# Substitutions in a minibinder against a GreA/GreB C-terminal domain protein

The target is the transcription elongation factor GreA/GreB C-terminal domain-containing protein from Candidatus Woesebacteria.

Target sequence: MTKERINELLVFLEVEIQKAKENAKKTDEASKFIVTGPSQSGDKYHAQNAASLAQSYVNRLEELKLEISSAKDGVSQVAEPESFIEIEYEDKSTLEFYLVDNAVSLTRFLFISKDSPLGLALIGKKVGDSFSYELEENSSKRKFSGKILLIE

Starting minibinder: MSELVEKYRDKLREYGRELYIFAKITGAPPDFYEEAERMAEGEKEYPIERIPPKYREIFEELENLDPEERRKVSREIAEILNEVYEELKNQ

Predicted complex (target, then binder):
């Protein structure tokens, strides 16, 4: 992964972690205010669940930041953790993302876990190589295939 | 639940199913409550174009609400999306 991408991700993650910590603090304080007596309502359950998820998100972001901080500076020759990848599916749609150990979701950048179906299908492959994976959904299987356009 | 959420309940459940599929492909669990807080604060960094076109009107209507109502509705949306996610995860 290029130095420019590493620096961009680190700046992004520093900001995201600060925001996530502020949200986790607010969510935790709200859940404690509701919990002054025995829980008898779904509101208390939802507040506790939200607080737990908020802290989990902070933890995942911090793990990802540590991973990116340790990334090698340089263009990757194969699909491996801490690389930027662009793929093309058979239907000509494309997807670009960072392949990582510690993926997060719903962010400005797309992160793909090395242990996901897509990640496992890409590991060790080179530009121009084909890939395929299956996804189980409601007793049926969907098959996806394509080729690697770029690895950085 | 708010009128906006009841109006779009079926579309929100459909969107939740799509988010579940994407999370399985990527291995990146969603954080619906964190996303709801960002929407409630009016953050513009999350590009609306990452939302499939058929769900965008829901979030456009959300954006036009008063800040207090927007926060309430955003959390209700997160609850529905999380409910669908947990239903599918447990199958």
């Amino acid at each position: 992964m290029t130095k420019e991408r590493i620096n961009e991700l680190l700046v992004f993650l520093e900001v995201e972690i600060q925001k996530a910590k502020e949200n986790a603090k607010k969510t935790d304080e709200a859940s404690k205010f509701i919990v002054t007596g025995p829980s008898q309502s779904g509101d208390k359950y939802h507040a506790q669940n939200a607080a737990s998820l908020a802290q989990s998100y902070v933890n995942r972001l911090e793990e990802l930041k540590l991973e990116i901080s340790s990334a090698k500076d340089g263009v990757s020759q194969v699909a491996e953790p801490e690389s930027f990848i662009e793929i093309e599916y058979e239907d000509k749609s494309t997807l670009e993302f960072y392949l990582v150990d510690n993926a997060v979701s719903l962010t400005r950048f797309l992160f793909i876990s090395k242990d996901s179906p897509l990640g496992l299908a890409l590991i060790g492959k080179k530009v121009g190589d084909s890939f395929s994976y299956e996804l189980e959904e409601n007793s049926s299987k969907r098959k996806f295939s394509g080729k690697i356009l770029l690895i950085e | 639940m708010s009128e906006l959420v009841e109006k779009y309940r079926d579309k929100l459940r459909e969107y939740g199913r799509e988010l579940y599929i994407f999370a399985k492909i990527t291995g990146a669990p969603p954080d619906f409550y964190e996303e709801a807080e960002r929407m409630a604060e009016g953050e513009k960094e999350y590009p609306i174009e990452r939302i499939p076109p058929k769900y965008r009107e829901i979030f456009e209507e959300l954006e036009n609400l008063d800040p207090e109502e927007r926060r309430k509705v955003s959390r209700e949306i997160a609850e529905i999306l999380n409910e669908v996610y947990e239903e599918l995860k447990n199958q």

All structures and effects on binding described here are computed predictions, not measurements.

## Helix 1 and the residues around it

The first step, I21F/N82Y, is computed to be neutral. In binder helix 1, Ile21 lies against target Glu137, and the larger Phe21 also reaches target Leu135. In helix 4, Tyr82 meets target Leu53, where Asn82 has no persistent contact, and binder Glu79 comes to rest on target His46. The added contacts bring no net gain, so the starting design remains the current lead.

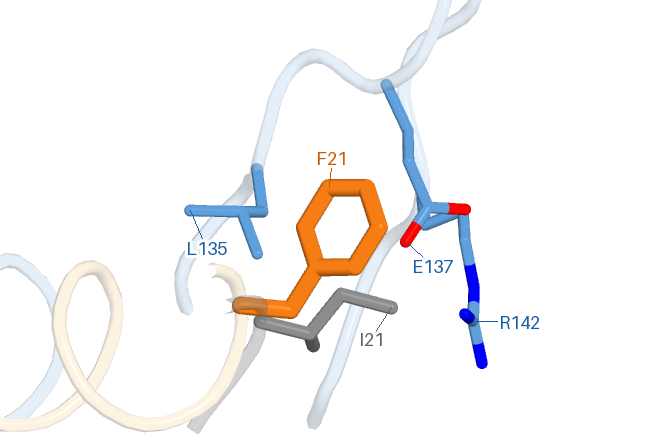
I21F beside target Leu135, Glu137 and Arg142, with the old side chain in gray, the new one in orange and target residues in blue. Here and below, any dashes link polar atoms that lie close in one sampled model; the text follows the consensus of the predictions, so the two can differ.

The pair I25D/E34K is computed to be strongly unfavorable, and the variant cannot be placed reliably on the target. In the current lead, Ile25 of helix 1 sits among target Leu118, Tyr133 and Leu135, with its backbone hydrogen-bonded to Ser116. Glu34 of helix 2 hydrogen-bonds to target Asn23 and touches Tyr57. Putting a carboxylate among hydrophobic side chains is a likely cost, although the charge reversal at position 34 may also contribute.

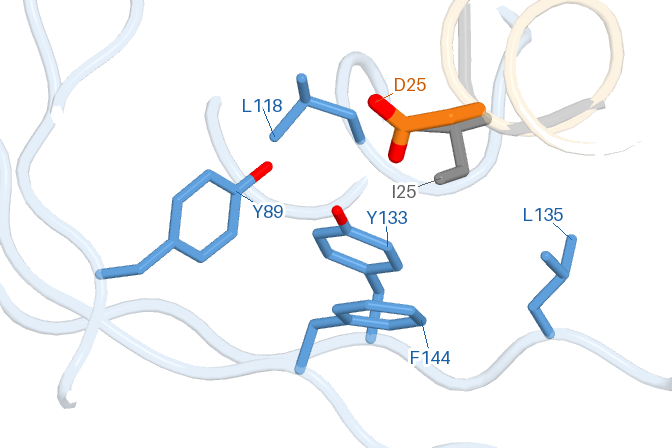
I25D laid onto the earlier design's pose, among target Tyr89, Leu118, Tyr133, Leu135 and Phe144.

A28R/R38Q is also computed to be strongly unfavorable, with no dependable binding geometry. Binder Ala28, in the loop after helix 1, fits against target Ala103, Val104 and Ser105, and its backbone hydrogen-bonds to Ser105. That close approach probably leaves little room for arginine. The second change removes the charge behind the salt bridge from binder Arg38 to target Glu16, and the two effects cannot be separated.

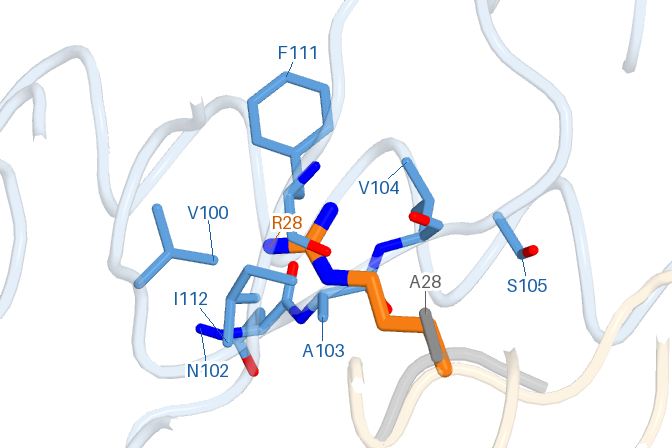
A28R laid onto the earlier design's pose, near target Ala103, Val104, Ser105, Phe111 and Ile112.

For I21P/F32Y, the computed effect is strongly unfavorable. In the current lead, Ile21 contacts target Glu137, while Phe32 of helix 2 only grazes target Leu106. The variant's position is too uncertain to assign new contacts. Proline lacks the amide hydrogen that a helix needs, so it may distort helix 1 just ahead of binder Ile25 and Thr26, though a cost from the new tyrosine is not excluded.

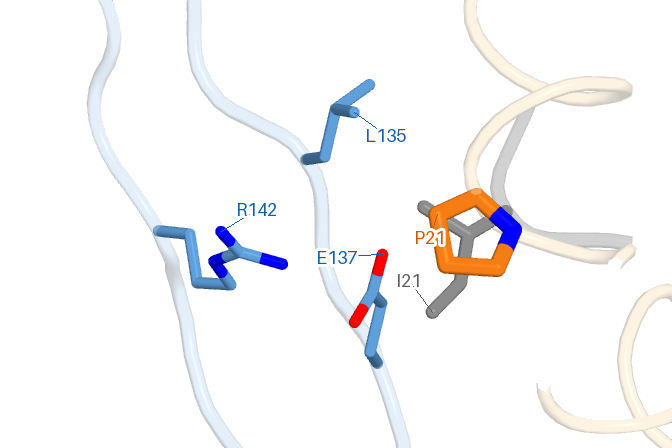
I21P shown with target Leu135, Glu137 and Arg142.

## The end of helix 1 and the neighboring contacts

K24E/Y46I is computed to be neutral and is not carried forward. Binder Lys24 lies along target Leu135 and hydrogen-bonds to the backbone of Glu136. Its replacement, Glu24, loses that bond and only brushes target Ser116, Pro117 and Leu135. In the loop after helix 2, Ile46 preserves the contact that Tyr46 makes with target Leu106. In this combination, neither the lysine's bond nor the aromatic ring appears essential.

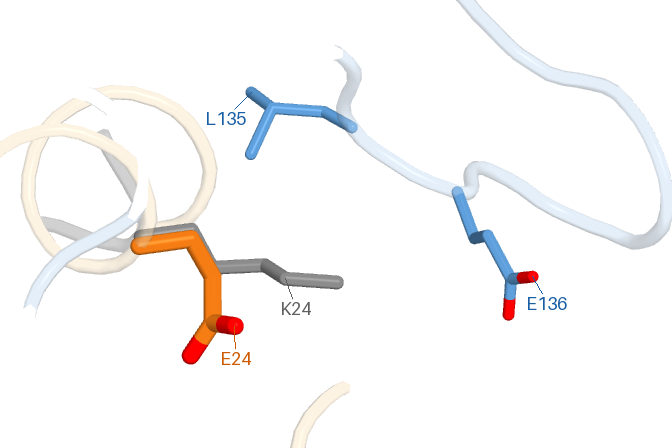
K24E next to target Leu135 and Glu136.

K24E/R38M is computed to be unfavorable, and the prediction settles on no clear arrangement. The binder gives up both the Lys24 donor to the target Glu136 backbone and the Arg38 charge facing target Glu16. Because K24E is tolerated in the previous step, the cost may come from Met38 in this setting or from losing both polar contacts together. The pair also makes an acidic binder more negative.

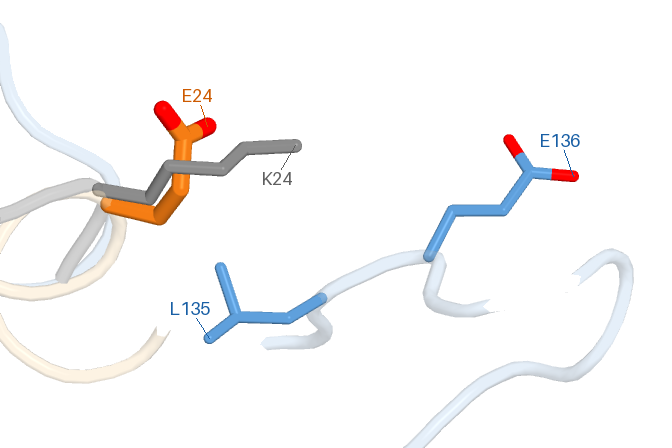
K24E, here from the K24E/R38M variant, with target Leu135 and Glu136.

The next step, K24R/P30E, is computed to be unfavorable and leaves the binding mode unresolved. Arginine keeps the positive charge that binder Lys24 presents near target Leu135 and Glu136. Glutamate replaces binder Pro30, a rigid loop residue resting on target Leu106. Loss of loop rigidity and nonpolar contact is a plausible cause, but neither change is tested alone.

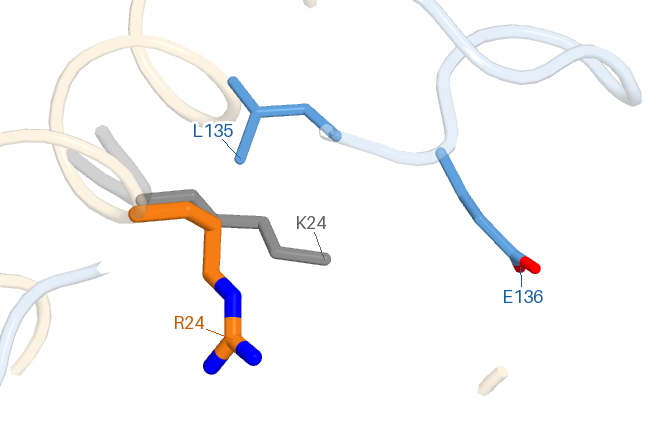
K24R beside target Leu135 and Glu136.

I21E/R38A gives a computed effect that is unfavorable, again without a trustworthy placement. Glu21 introduces a negative charge where binder Ile21 touches target Glu137, and Ala38 cannot form the salt bridge to target Glu16. Repulsion at one site and a lost attraction at the other could each account for the result.

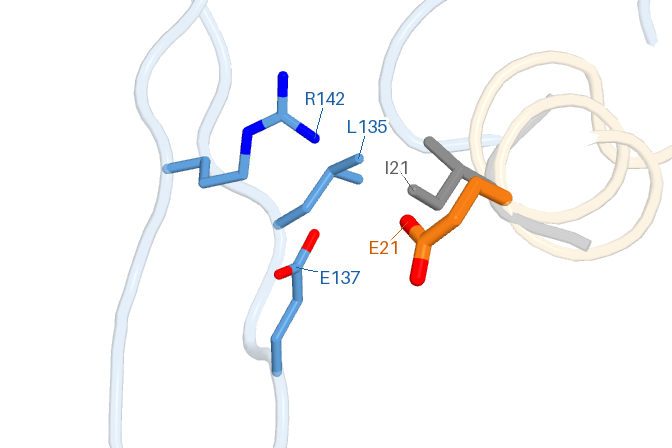
I21E with target Leu135, Glu137 and Arg142.

I25S/T26I is computed to be neutral, although the binder shifts on the target. Ser25 gives up the side-chain contacts of Ile25 with target Leu118 and Leu135, but hydrogen-bonds to Tyr133 and makes a backbone-to-backbone bond with Leu118. Ile26 still touches target Ile112 but lacks the backbone bond between Thr26 and target Ser113.

Elsewhere, binder Arg38 reaches target Tyr57 and binder Pro47 reaches target Thr107, while binder Ala28 no longer rests on Ser105 and binder Glu34 loses its bond to Asn23. Gains and losses appear to cancel, and the starting design stays the current lead.

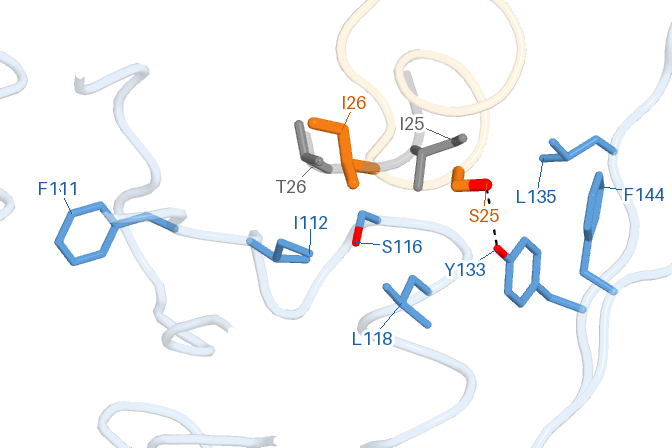
I25S/T26I among target Phe111, Ile112, Ser116, Leu118, Tyr133, Leu135 and Phe144.

## Helix 2 and the target's helical face

E34V/R38M is computed to be favorable and becomes the current lead. Val34 trades the hydrogen bond between Glu34 and target Asn23 for nonpolar contact with target Leu53, Ala54 and Tyr57. Met38 gives up the salt bridge to target Glu16 and lies across Lys19, Ala20, Asn23 and Tyr57. Nearby charges rearrange: binder Lys44 now pairs with Glu16, and binder Glu43 switches from Lys19 to target Lys26.

These two positions, one helical turn apart, seem to form a shared hydrophobic patch over target Tyr57. Since R38M also occurs in an unfavorable pair, any benefit from methionine apparently depends on its context.

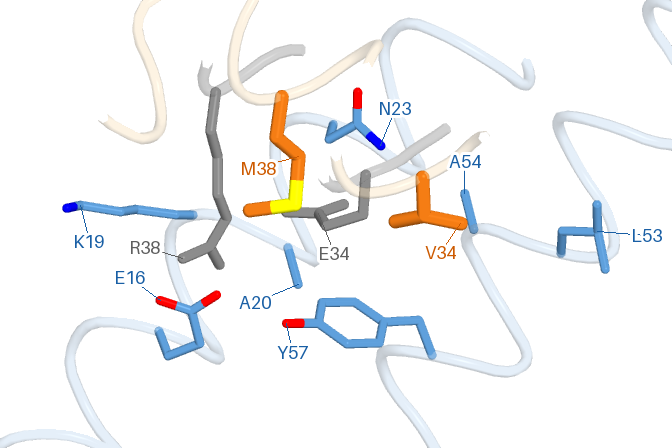
E34V/R38M facing target Glu16, Lys19, Ala20, Asn23, Leu53, Ala54 and Tyr57.

Against this design, I25L/E35D is computed to be unfavorable. Leu25 keeps the contacts with target Leu118, Tyr133 and Leu135 and the bond to Ser116, but loses a backbone bond to Leu118 that Ile25 makes in the current lead. In helix 2, Asp35 touches target Leu106, whereas Glu35 only skims that region.

The binder loop gains backbone bonds from Ala28 to target Ser105 and from Pro29 to target Arg60, and Pro30 meets Leu106. However, the salt bridges from binder Asp31 to Arg60 and from binder Lys44 to Glu16 disappear. The losses may outweigh the gains, and both changes are dropped.

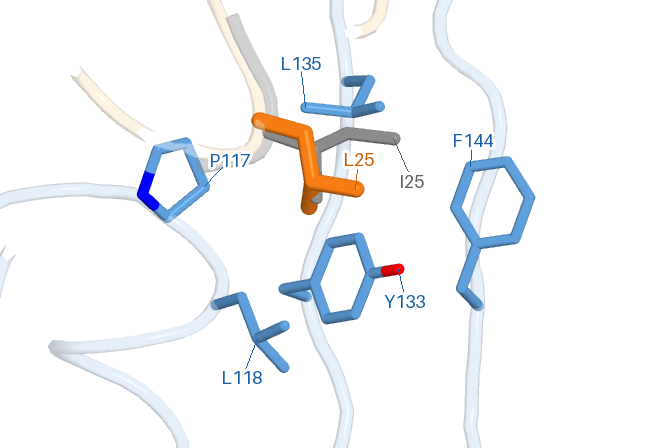
I25L among target Pro117, Leu118, Tyr133, Leu135 and Phe144.

E43L/I48Y, in the loop after helix 2, is computed to be favorable and is carried forward. Binder Glu43 forms a salt bridge with target Lys26 but also sits close to the like-charged target Glu22. Leu43 removes both interactions, lies against Glu22 and target Asn23, and keeps the backbone bond to target Lys19. Relief of repulsion is a reasonable explanation. Neither Ile48 nor Tyr48 holds a lasting contact with the target, so the contacts do not show what that change contributes.

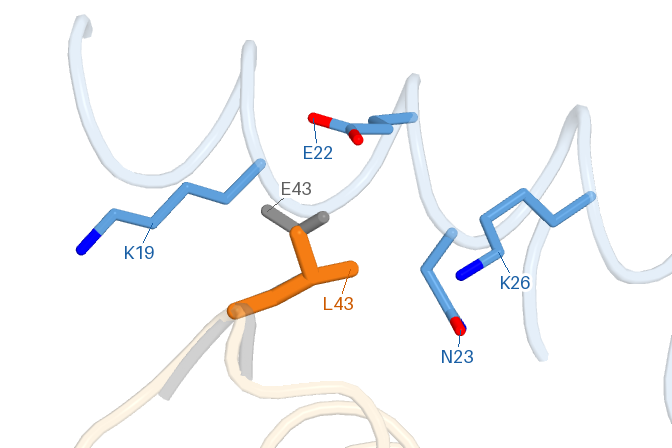
E43L beside target Lys19, Glu22, Asn23 and Lys26.

## The turn between helices 1 and 2 and its flanks

I25L/A28D is computed to be strongly unfavorable, and no reliable complex emerges. In the current lead, Ile25 contacts target Leu118, Tyr133 and Leu135, and Ala28 nestles against target Ala103, Val104 and Ser105. Leu25 is compatible with a defined complex in its earlier pairing, which casts suspicion on Asp28. Together with the arginine variant, this suggests that position 28 has trouble accommodating a larger, charged side chain of either sign.

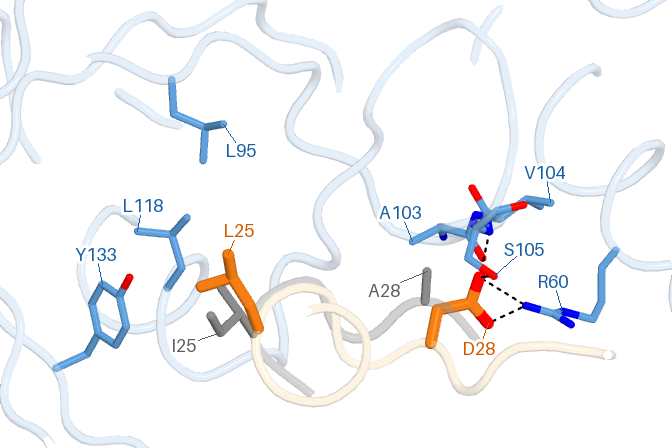
I25L/A28D with target Arg60, Leu95, Ala103, Val104, Ser105, Leu118 and Tyr133.

D31E/E35W is computed to be favorable and joins the current lead. Like Asp31, the longer Glu31 contacts target Tyr57 and forms a salt bridge with Arg60, but it exchanges its Ser105 interactions for contact with Leu106. Trp35 keeps the Leu106 contact of Glu35, removes a negative charge near target Glu16, and gives up a hydrogen bond to the target Thr107 backbone.

Binder Pro29 gains a backbone bond to Ser105, binder Val34 reaches Leu106, and binder Glu41 leans on target Lys26. Val34 also leaves Ala54, and binder Pro47 and Arg50 let go of Thr107. Fuller burial of Leu106 and less repulsion could explain the gain, which belongs to the pair.

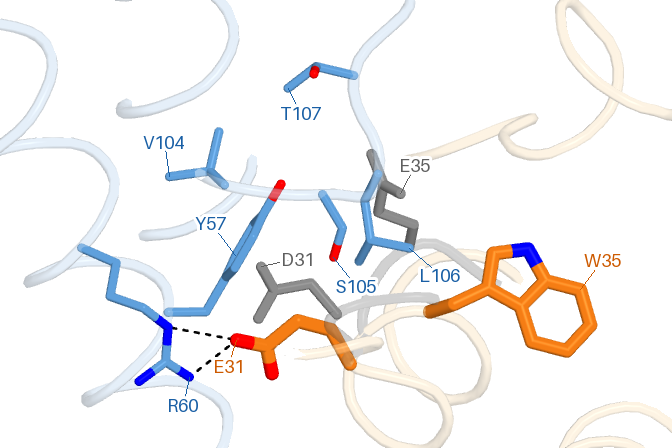
D31E/E35W with target Tyr57, Arg60, Val104, Ser105, Leu106 and Thr107.

I21F/K72R is computed to be unfavorable and is not kept. Ile21 now makes only glancing contact with target Leu135, Glu137 and Arg142, whereas Phe21 engages Leu135 and Phe144. Position 72, in helix 4, has no sustained target contact as either lysine or arginine.

Binder Arg50 regains its bond to Thr107, but binder Glu41, Glu49 and Arg75 lose their packing against target Lys26, Arg108 and His46, respectively. These distant losses may offset the local gain. Neither variant containing Phe21 improves the predicted binding.

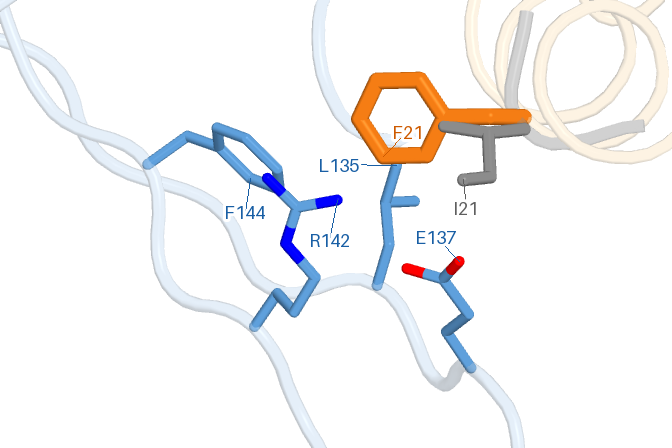
I21F near target Leu135, Glu137, Arg142 and Phe144.

## The interface as a whole

The best design carries D31E/E34V/E35W/R38M/E43L/I48Y. It is computed to be far more favorable than the starting design, and its interface is predicted with confidence.

Final minibinder: MSELVEKYRDKLREYGRELYIFAKITGAPPEFYVWAEMMAEGLKEYPYERIPPKYREIFEELENLDPEERRKVSREIAEILNEVYEELKNQ

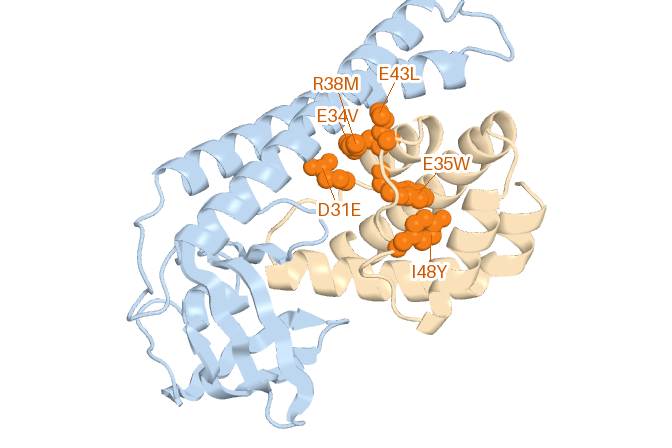
The whole final complex, with the target in pale blue, the binder in pale orange and side chains that differ from the start as orange spheres.

At the end of binder helix 1, the predictions favor keeping Phe22 against target Leu110, Ile25 against Leu118 and Leu135, and Thr26 against Ile112, with backbone bonds to target Ser113 and Ser116. The following loop suits a small Ala28 against target Ala103 and Val104, while the backbone of binder Pro29 and Pro30 bonds to Ser105.

Along helix 2, they favor hydrophobic side chains at binder positions 34, 35 and 38, which cover target Leu53, Tyr57, Leu106, Lys19 and Asn23. Charges fit where they have partners: binder Glu31 with target Arg60, binder Glu41 with target Lys26, and binder Lys44 with target Glu16. An uncharged residue appears preferable at binder position 43, near target Glu22, although Leu43 is not a persistent contact in the final model.

The predictions argue against proline within helix 1, acidic residues at binder positions 21, 25 and 30, charged residues at 28, lysine at 34, and leucine at 25. Changes at position 38 fare poorly in the variants lacking Val34. Because every step pairs two changes, these preferences are inferences from combinations.